The target was a DUF159 family protein from Flexistipes: MCGGMIFHRGNRELIKVFYPQPYPYVPCITKQHEQIQCIWGRRNKEEFAESEIPVTGWSRLEAIKAGKWHKYNPEKVYILADQYMEKDKDGKSHWFEPPQGKLPVGLMLDAGKNEKVVYVVTIPSPEEFSHIHHRWPLFG

The starting nanobody, numbered sequentially along its chain, was: EVQLVESGGGLVQAGGSLGLSCSASGLTSRILFMGWYRQAPGKQREFVARIMGGGDTDYADTVKGRFTISRDNAKNTVYLQMNSLKPEDTAVYYCSSLARRNASYWGQGTLVTVSS

Modelled complex:
């Protein structure tokens, strides 16, 4: 599963974030063409303590299709990442660019207090990446 | 400099069809997606449809089943086929795009009027 991202802030600044860091902001774009900063996932129950949103950074597409995320009133967004990272079984990090013309799909939830949280939507890994990890970001 | 130019707007009777196109020129980086928005007089601009570089599409609920977005990658052109038009579809339709490095672009708009 995606554990890190690289994206641009402004014209020249590259930002690298990792899921485990506190409040890792990533840029997203909504259907309304609004670019917003979302916190990548929830790391523990103390984050957003008044919210019932899942303690993870990812949402399985299968679970979304089964309606398990409906109660959170989610919104599909795209994460404006230039690169993403997966760790293999040995803990080695592999950095990739999204497929040409595509972006990682995110599921955005309201965490209260004007905070938006985004989960990376995942699928079973394509065959070419299955030797790295069994889950992979969904791209659209 | 990226320029988006819409065309195909006009007057059509309710129940009719109209096709819009939007051509992108001056591209210096890859377009990630293109979309259509509309603004009726006295109302806020609203989302209509978008198409990603990979082919995924999204539609507003009010147009699903009636409107179809498509793209010609070779021409950097996006199309909006509008069927079963209603008077409430009357609006200025704007093309939009997002390119790499989060560059966002808008066209000048094309007027669609649906008469009863």
């Amino acid at each position: 599963m995606c554990g890190g991202m690289i994206f641009h802030r402004g014209n020249r600044e590259l930002i690298k974030v990792f899921y485990p860091q506190p409040y890792p902001y990533v840029p997203c774009i909504t259907k309304q063409h609004e670019q917003i900063q979302c916190i990548w996932g929830r790391r523990n129950k103390e984050e957003f303590a008044e919210s019932e949103i899942p303690v993870t950074g990812w949402s399985r597409l299968e679970a979304i299709k089964a309606g398990k995320w409906h109660k959170y009133n989610p919104e599909k967004v795209y994460i404006l990442a230039d690169q993403y990272m997966e760790k293999d079984k040995d803990g080695k990090s592999h950095w990739f660019e999204p497929p040409q013309g595509k972006l990682p799909v995110g599921l955005m939830l309201d965490a209260g207090k004007n905070e938006k949280v985004v989960y990376v939507v995942t699928i079973p890994s394509p065959e070419e990446f299955s030797h790295i990890h069994h889950r992979w970001p969904l791209f659209g | 400099e990226v320029q988006l130019v819409e065309s195909g707007g006009g007057l059509v009777q309710a129940g009719g069809s109209l096709g819009l196109s939007c051509s992108a020129s001056g591209l210096t980086s890859r377009i990630l997606f293109m979309g259509w928005y509309r603004q009726a007089p006295g109302k806020q601009r609203e989302f209509v449809a978008r198409i990603m570089g990979g082919g995924d599409t999204d539609y507003a609920d009010t147009v699903k089943g009636r409107f179809t977005i498509s793209r010609d990658n070779a021409k950097n052109t996006v199309y909006l086929q509008m069927n079963s038009l209603k008077p409430e579809d009357t609006a200025v339709y704007y093309c939009s795009s997002l390119a790499r490095r989060n560059a966002s672009y808008w066209g000048q708009g094309t007027l669609v009027t649906v008469s009863s």

Every structure and effect described here came from computer prediction, and none was measured.

The first variant combined Ser97→Tyr, Arg100→Thr and Arg101→Lys in the binder's CDR3. Ser97 had only grazed target His33, Arg100 had formed a salt bridge with target Asp82, and Arg101 had touched target His8 and hydrogen-bonded to the target's Asn11 backbone. The bottom line was poorer predicted binding, with no reliable pose. Threonine could not replace the salt bridge, but any of the three substitutions might have been responsible.

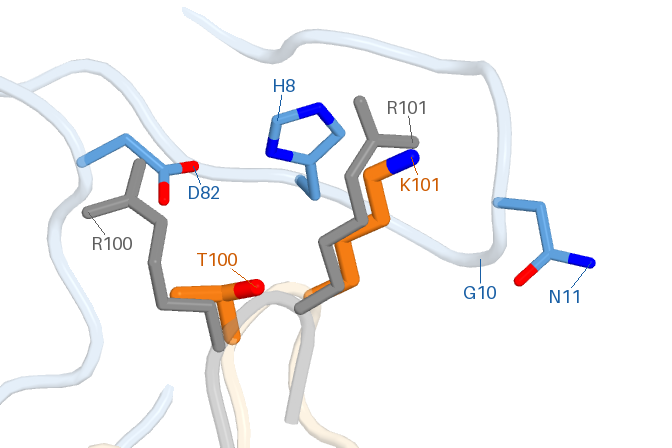
Arg101→Lys and Arg100→Thr are shown near target His8, Asn11 and Asp82, with old side chains gray, new ones orange and target residues blue. Dashes in these pictures mark polar contacts in a single prediction; a bond that most other predictions lack is treated as absent in the text.

Next came Ser96→Ile and Arg100→Ser, again in CDR3, where the serine had rested against target His33 and the arginine had paired with target Asp82. Under these substitutions, the modelled interface became weaker, and the binder's placement was uncertain. Crowding by the branched isoleucine and loss of the positive charge were both plausible causes.

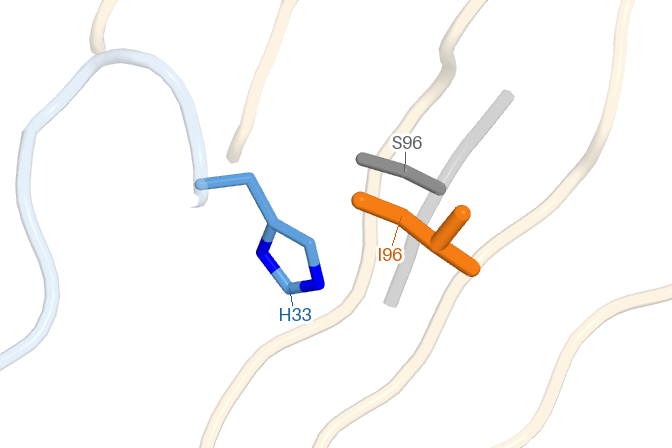
Ser96→Ile is shown beside target His33.

Leu98→Trp and Arg100→Gly changed the binder's contact with target Ile29 and its salt bridge to target Asp82. This variant lost predicted affinity and had no dependable pose. Tryptophan may have been too large, or glycine may have loosened the loop. Every replacement of Arg100 so far had fared poorly, though always alongside other changes.

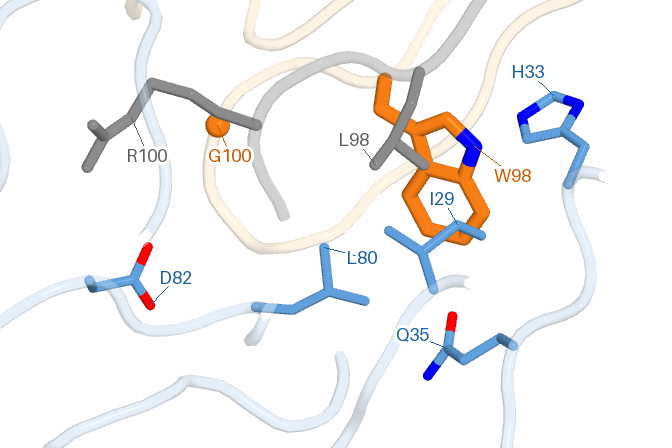
Leu98→Trp and Arg100→Gly are shown with target Ile29, Leu80 and Asp82.

In CDR2, Met52→Gln replaced a side chain that had packed against target Tyr78 and Gly140. The upshot was much poorer predicted binding, without a trustworthy pose. Glutamine is close to methionine in size but far more polar, which suggested that the aromatic ring of target Tyr78 needed a nonpolar partner here.

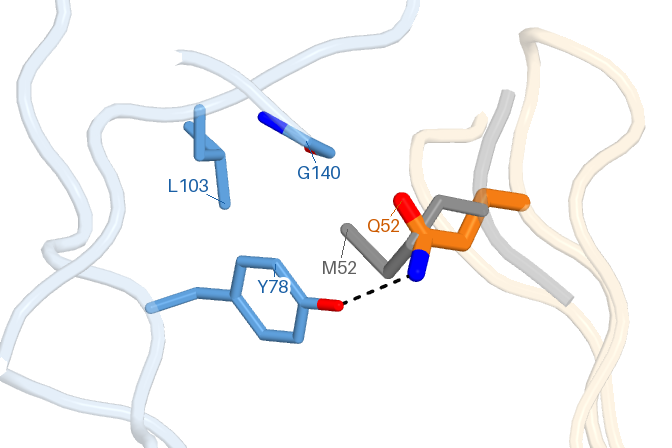
Met52→Gln is shown with target Tyr78, Leu103 and Gly140.

Gly54→Ser added a small side chain where the CDR2 backbone had hydrogen-bonded to the backbone of target Gly101. With it, the computed interface became weaker, and no clear pose emerged. Glycine permits close approaches and unusual backbone angles, and this turn may have relied on either.

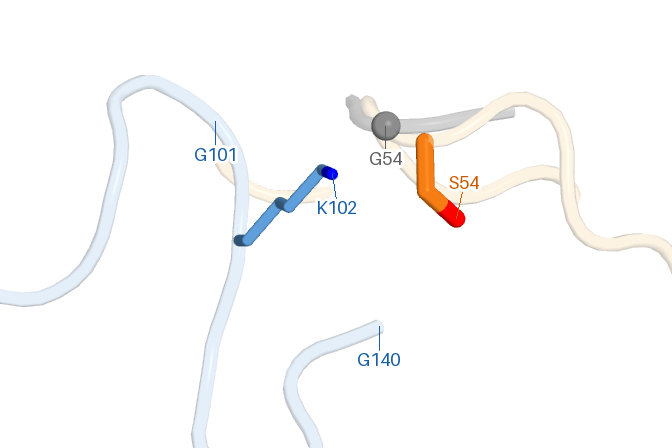
Gly54→Ser is shown near target Gly101, Lys102 and Gly140.

The next variant carried Gly53→Arg, Ser96→Asp and Arg101→Gln. The binder's Gly53 had also bonded to the backbone of target Gly101, while its Ser96 had met target His33 and its Arg101 had reached target His8 and Asn11. The variant lost a great deal of predicted affinity and could not be placed with confidence. Bulk in the CDR2 turn or an aspartate in a sheltered spot could have been costly, but the effects were inseparable.

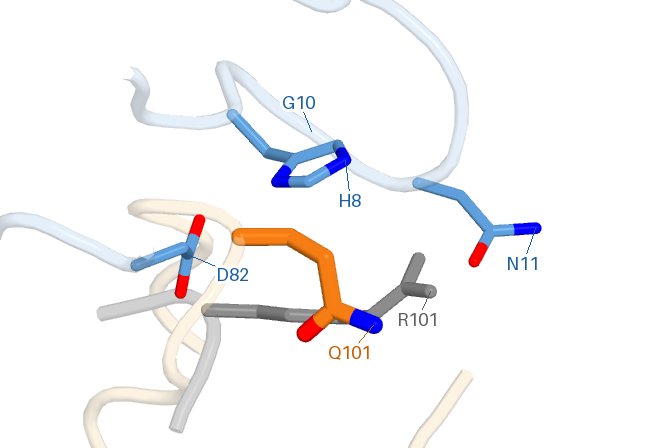
Arg101→Gln is shown with target His8, Asn11 and Asp82.

Arg50→Lys and Gly53→Ser in CDR2 were then combined with Ser96→Leu in CDR3. Arg50 had hydrogen-bonded to the backbone of target Thr30 and leaned on target Lys31 and Tyr78; the other two had contacted target Gly101 and His33, respectively. The net result was far poorer predicted binding and an unresolved pose. Lysine preserved the charge, while the other substitutions enlarged small residues, so crowding was one possible explanation.

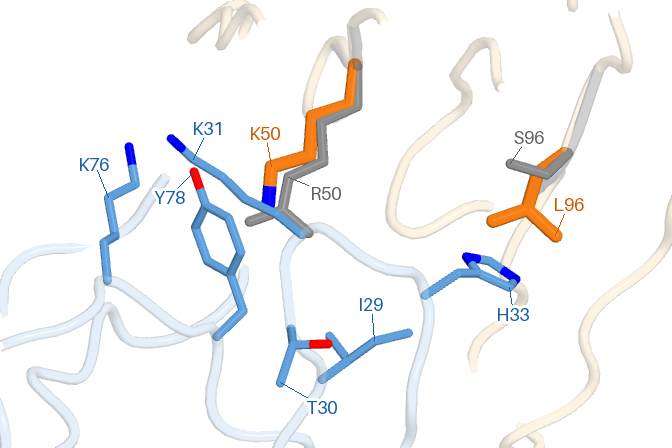
Arg50→Lys and Ser96→Leu are shown near target Thr30, Lys31 and His33, with the variant laid onto the earlier design's pose.

Ser29→Lys in CDR1 and Ala103→Gln in CDR3 altered two residues that had made no steady contact with the target. Under this pair, the predicted interface became stronger, and the variant became the parent sequence. Lys29 packed against target Gln100, which the binder's Arg30 released, while the new glutamine found no lasting partner. Elsewhere, the binder's Asp56 gained a salt bridge to target Lys76 and a hydrogen bond to target Tyr78, although its framework Tyr37 lost contact with target Lys31 and Gln32. The benefit may have come from this broader resettling.

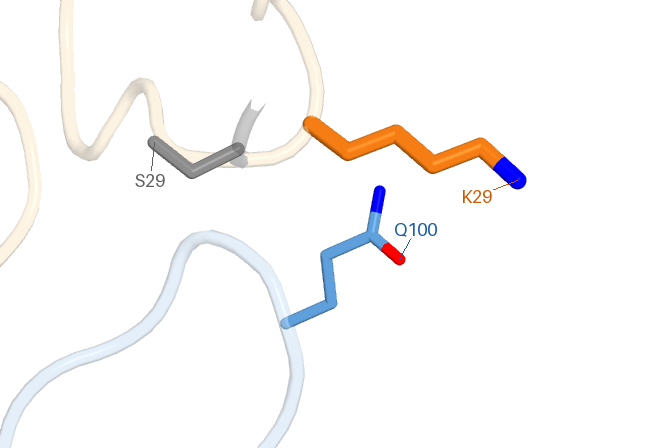
Ser29→Lys is shown beside target Gln100, with the old binder laid onto the new pose.

Gly54→Val revisited the CDR2 turn, where the glycine now only brushed target Gly101, Lys102 and Gly140. The valine variant lost much of its predicted affinity and gave no credible pose. Branched valine cost more than serine had, consistent with a turn short of room or dependent on glycine's flexibility.

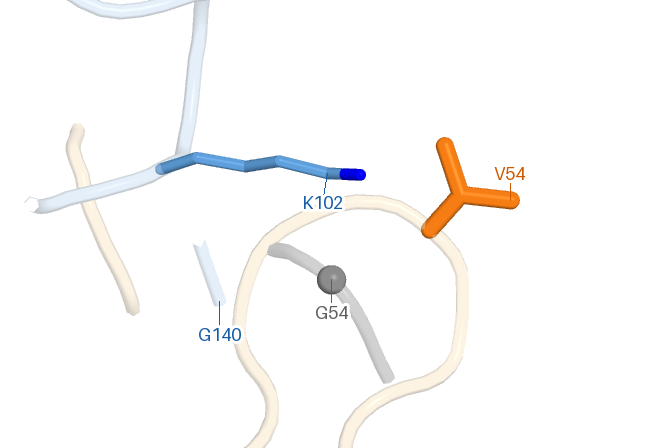
Gly54→Val is shown near target Lys102 and Gly140.

Arg50→Ser shortened the CDR2 side chain that had hydrogen-bonded to the backbone of target Thr30. The bottom line was improved predicted binding, and this became the parent sequence. Ser50 bonded to the backbone of target Lys31 instead, and the binder's Thr57 and Asp58 gained hydrogen bonds to target Lys31 and Gln32, respectively. The binder's Gly53 lost its backbone bond, but its Lys64 no longer lay close to the like-charged target Lys31. The smaller residue perhaps let this target loop settle differently against CDR2.

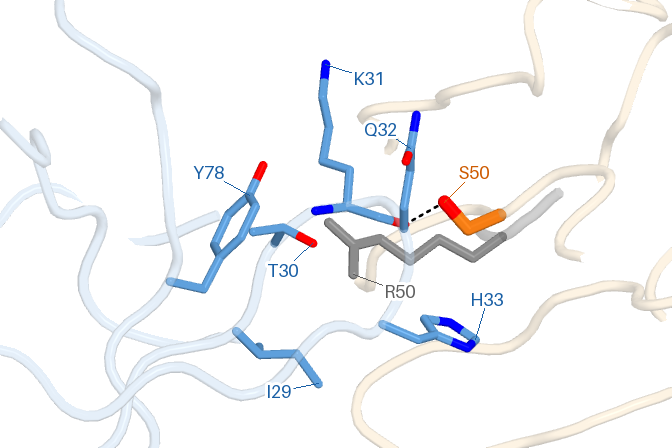
Arg50→Ser is shown with target Thr30, Lys31 and Gln32.

Then came the reversal Ser50→Arg, together with Asp58→Tyr and Gln103→Glu. In the parent sequence, Ser50 had bonded to target Lys31, Asp58 had contacted target Lys31 and Gln32, and Gln103 had acquired a hydrogen bond to target Asn11. Under these three, the modelled interface became much stronger, and all were carried forward. Arg50 packed against target Ile29 and His33, hydrogen-bonding to that histidine and to the target's Thr30 backbone. Tyr58 lay against target Lys31 and Tyr78 and hydrogen-bonded to the latter, while Glu103 formed a salt bridge with target Arg12. The tyrosine's broad ring plausibly suited both the lysine's long chain and its aromatic neighbor. Since serine had earlier outperformed arginine, the preference at position 50 seemed to depend on context.

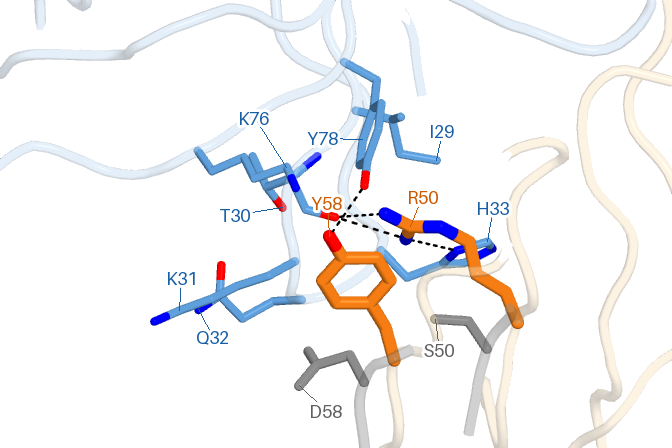
Ser50→Arg and Asp58→Tyr are shown with target Thr30, Lys31, His33 and Tyr78.

In CDR1, Lys29→Arg and Leu32→Val changed residues that had packed against target Gln100 and Leu103, respectively. This variant lost substantial predicted affinity. Yet both contacts survived, and new hydrogen bonds appeared, including one from the backbone of Arg29 to target Gln100. The binder's Leu98 did lose touch with target Leu80, and the shorter valine may have fitted less snugly, but the contacts did not explain so large a drop.

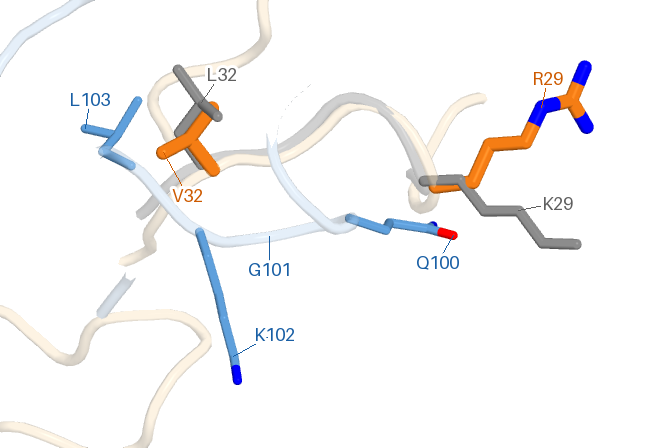
Leu32→Val and Lys29→Arg are shown with target Leu103 and Gln100.

Arg101→Leu replaced a CDR3 residue that had packed against and hydrogen-bonded to target His8, bonded through its backbone to target Asp82, and sat near the like-charged target Arg12. The outcome was far poorer predicted binding. The pose shifted: leucine made a backbone bond with target His8 and packed against target Arg9, Pro27 and Leu80, while the binder's Lys29 and Arg100 lost contacts along the target's Pro98 to Gln100 loop. Arginine's long, hydrogen-bonding side chain had probably helped hold CDR3 in place, despite the nearby positive charge.

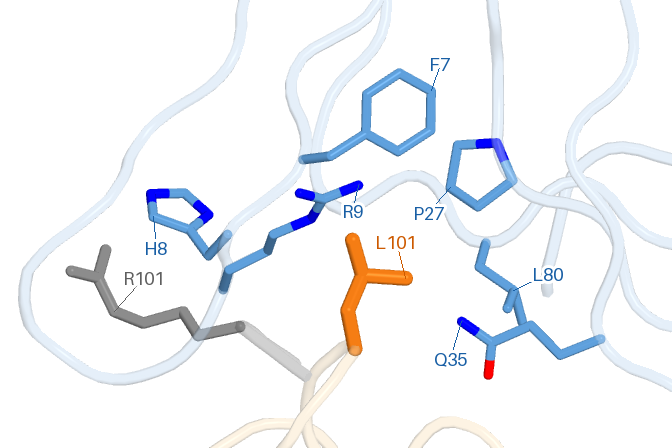
Arg101→Leu is shown with target His8, Arg9, Pro27 and Leu80, with the old binder laid onto the new pose.

Phe33→Tyr, Gly54→Thr and Arg101→Gln spanned all three binding loops. The phenylalanine had packed against target Ile29 and His33, the glycine had skimmed target Lys102 and Gly140, and the arginine had engaged target His8 and Asp82. With this trio, the computed interface became much weaker, and no convincing pose remained. Positions 54 and 101 had each proved sensitive alone, so little could be learned about the tyrosine's added hydroxyl.

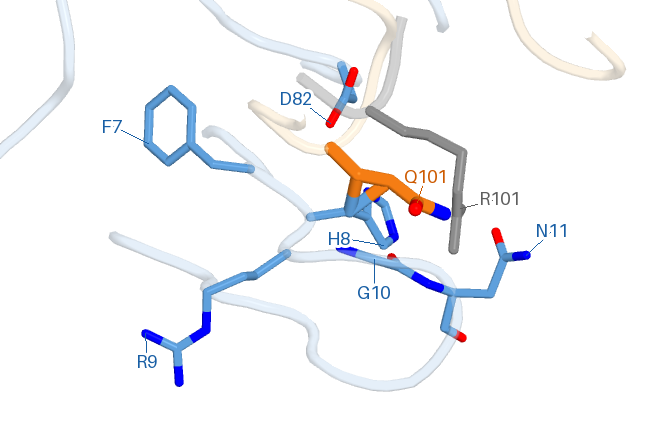
Arg101→Gln is shown with target His8, Arg9 and Asp82.

Gly53→Asn and Arg101→Tyr altered the binder's light touch on target Gly101 and Lys102 and its bonds to target His8 and Asp82. This variant lost a large share of its predicted affinity and had no well-defined pose. A rigid ring may have been a poor substitute for arginine, or asparagine may have disturbed the CDR2 turn.

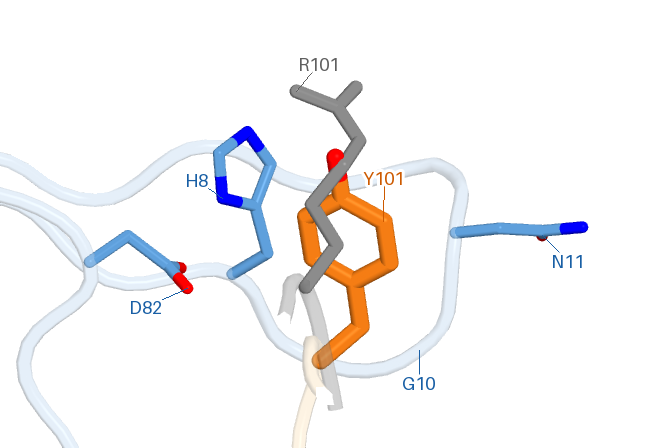
Arg101→Tyr is shown near target His8, Asn11 and Asp82.

Lys29→Ser and Glu103→Leu replaced the binder residues that had packed against target Gln100 and paired with target Arg12. On balance, predicted binding was essentially unaffected, and the parent sequence was retained. Ser29 only grazed target Gln100 and Gly101, and the new leucine made no steady contact. Unless their effects cancelled, neither original contact was essential, which suggested that Arg50 and Tyr58 had supplied most of the earlier large gain.

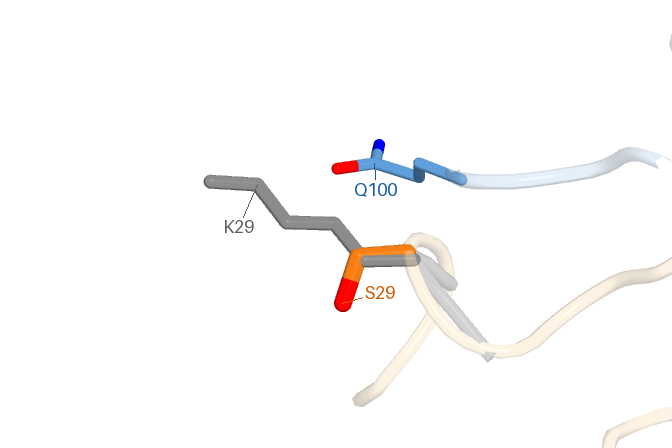
Lys29→Ser is shown beside target Gln100.

Another variant joined Arg30→Leu and Phe33→Asn in CDR1 with Asp56→Tyr in CDR2. Arg30 had lacked a steady partner, Phe33 had covered target Ile29 and His33, and Asp56 had bonded to target Lys76 and Tyr78. Under these substitutions, the predicted interface became far weaker, with no reliable placement. Losing an aromatic contact and a salt bridge together was a likely cause, though their shares were unknown.

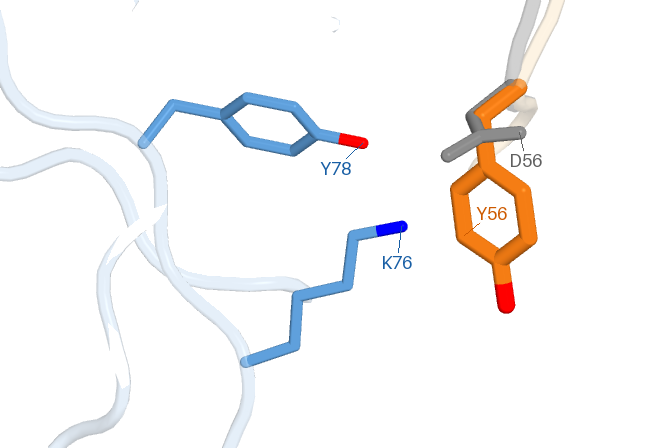
Asp56→Tyr is shown with target Lys76 and Tyr78, with the variant laid onto the earlier design's pose.

The best design overall differed from the start by Ser29→Lys, Asp58→Tyr and Ala103→Glu. It had a confidently modelled interface and far better predicted binding, and its sequence was: EVQLVESGGGLVQAGGSLGLSCSASGLTKRILFMGWYRQAPGKQREFVARIMGGGDTYYADTVKGRFTISRDNAKNTVYLQMNSLKPEDTAVYYCSSLARRNESYWGQGTLVTVSS

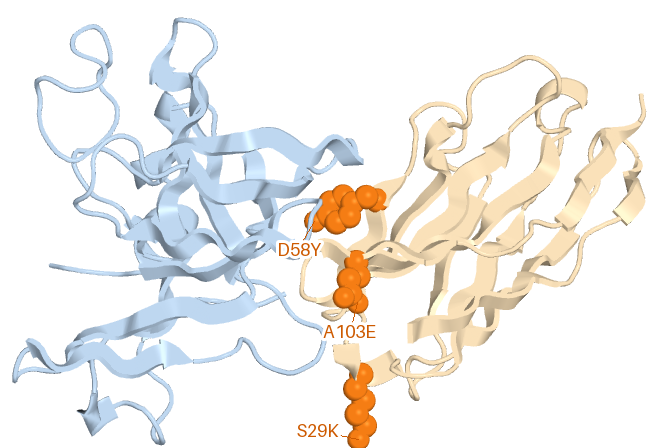
The whole final complex is shown with the target pale blue, the binder pale orange and the side chains that differ from the start as orange spheres.

The predictions favored a binder that surrounded target His33 with aromatic residues, here Phe33, Tyr37 and Phe47, alongside a hydrogen-bonding Arg50. Around target Tyr78 they favored a nonpolar Met52, an aromatic Tyr58 in combination with that arginine, and an acidic Asp56 that also reached target Lys76. The binder's Leu32 and Leu98 supplied nonpolar partners for target Leu103 and Leu80. In CDR3, long hydrogen-bonding arginines were preferred at 101, against target His8, and less certainly at 100, along the target's Pro98 to Lys102 loop. The binder's Lys29 and Glu103 appeared dispensable.

The clearest things to avoid, each tested alone, were glutamine at binder position 52, a side chain at 54 and leucine at 101. Replacing Gly53 or Phe33 and enlarging Ser96 were also disfavored, though only in combinations. Extra hydrogen bonds counted for little in these predictions when existing packing was disturbed.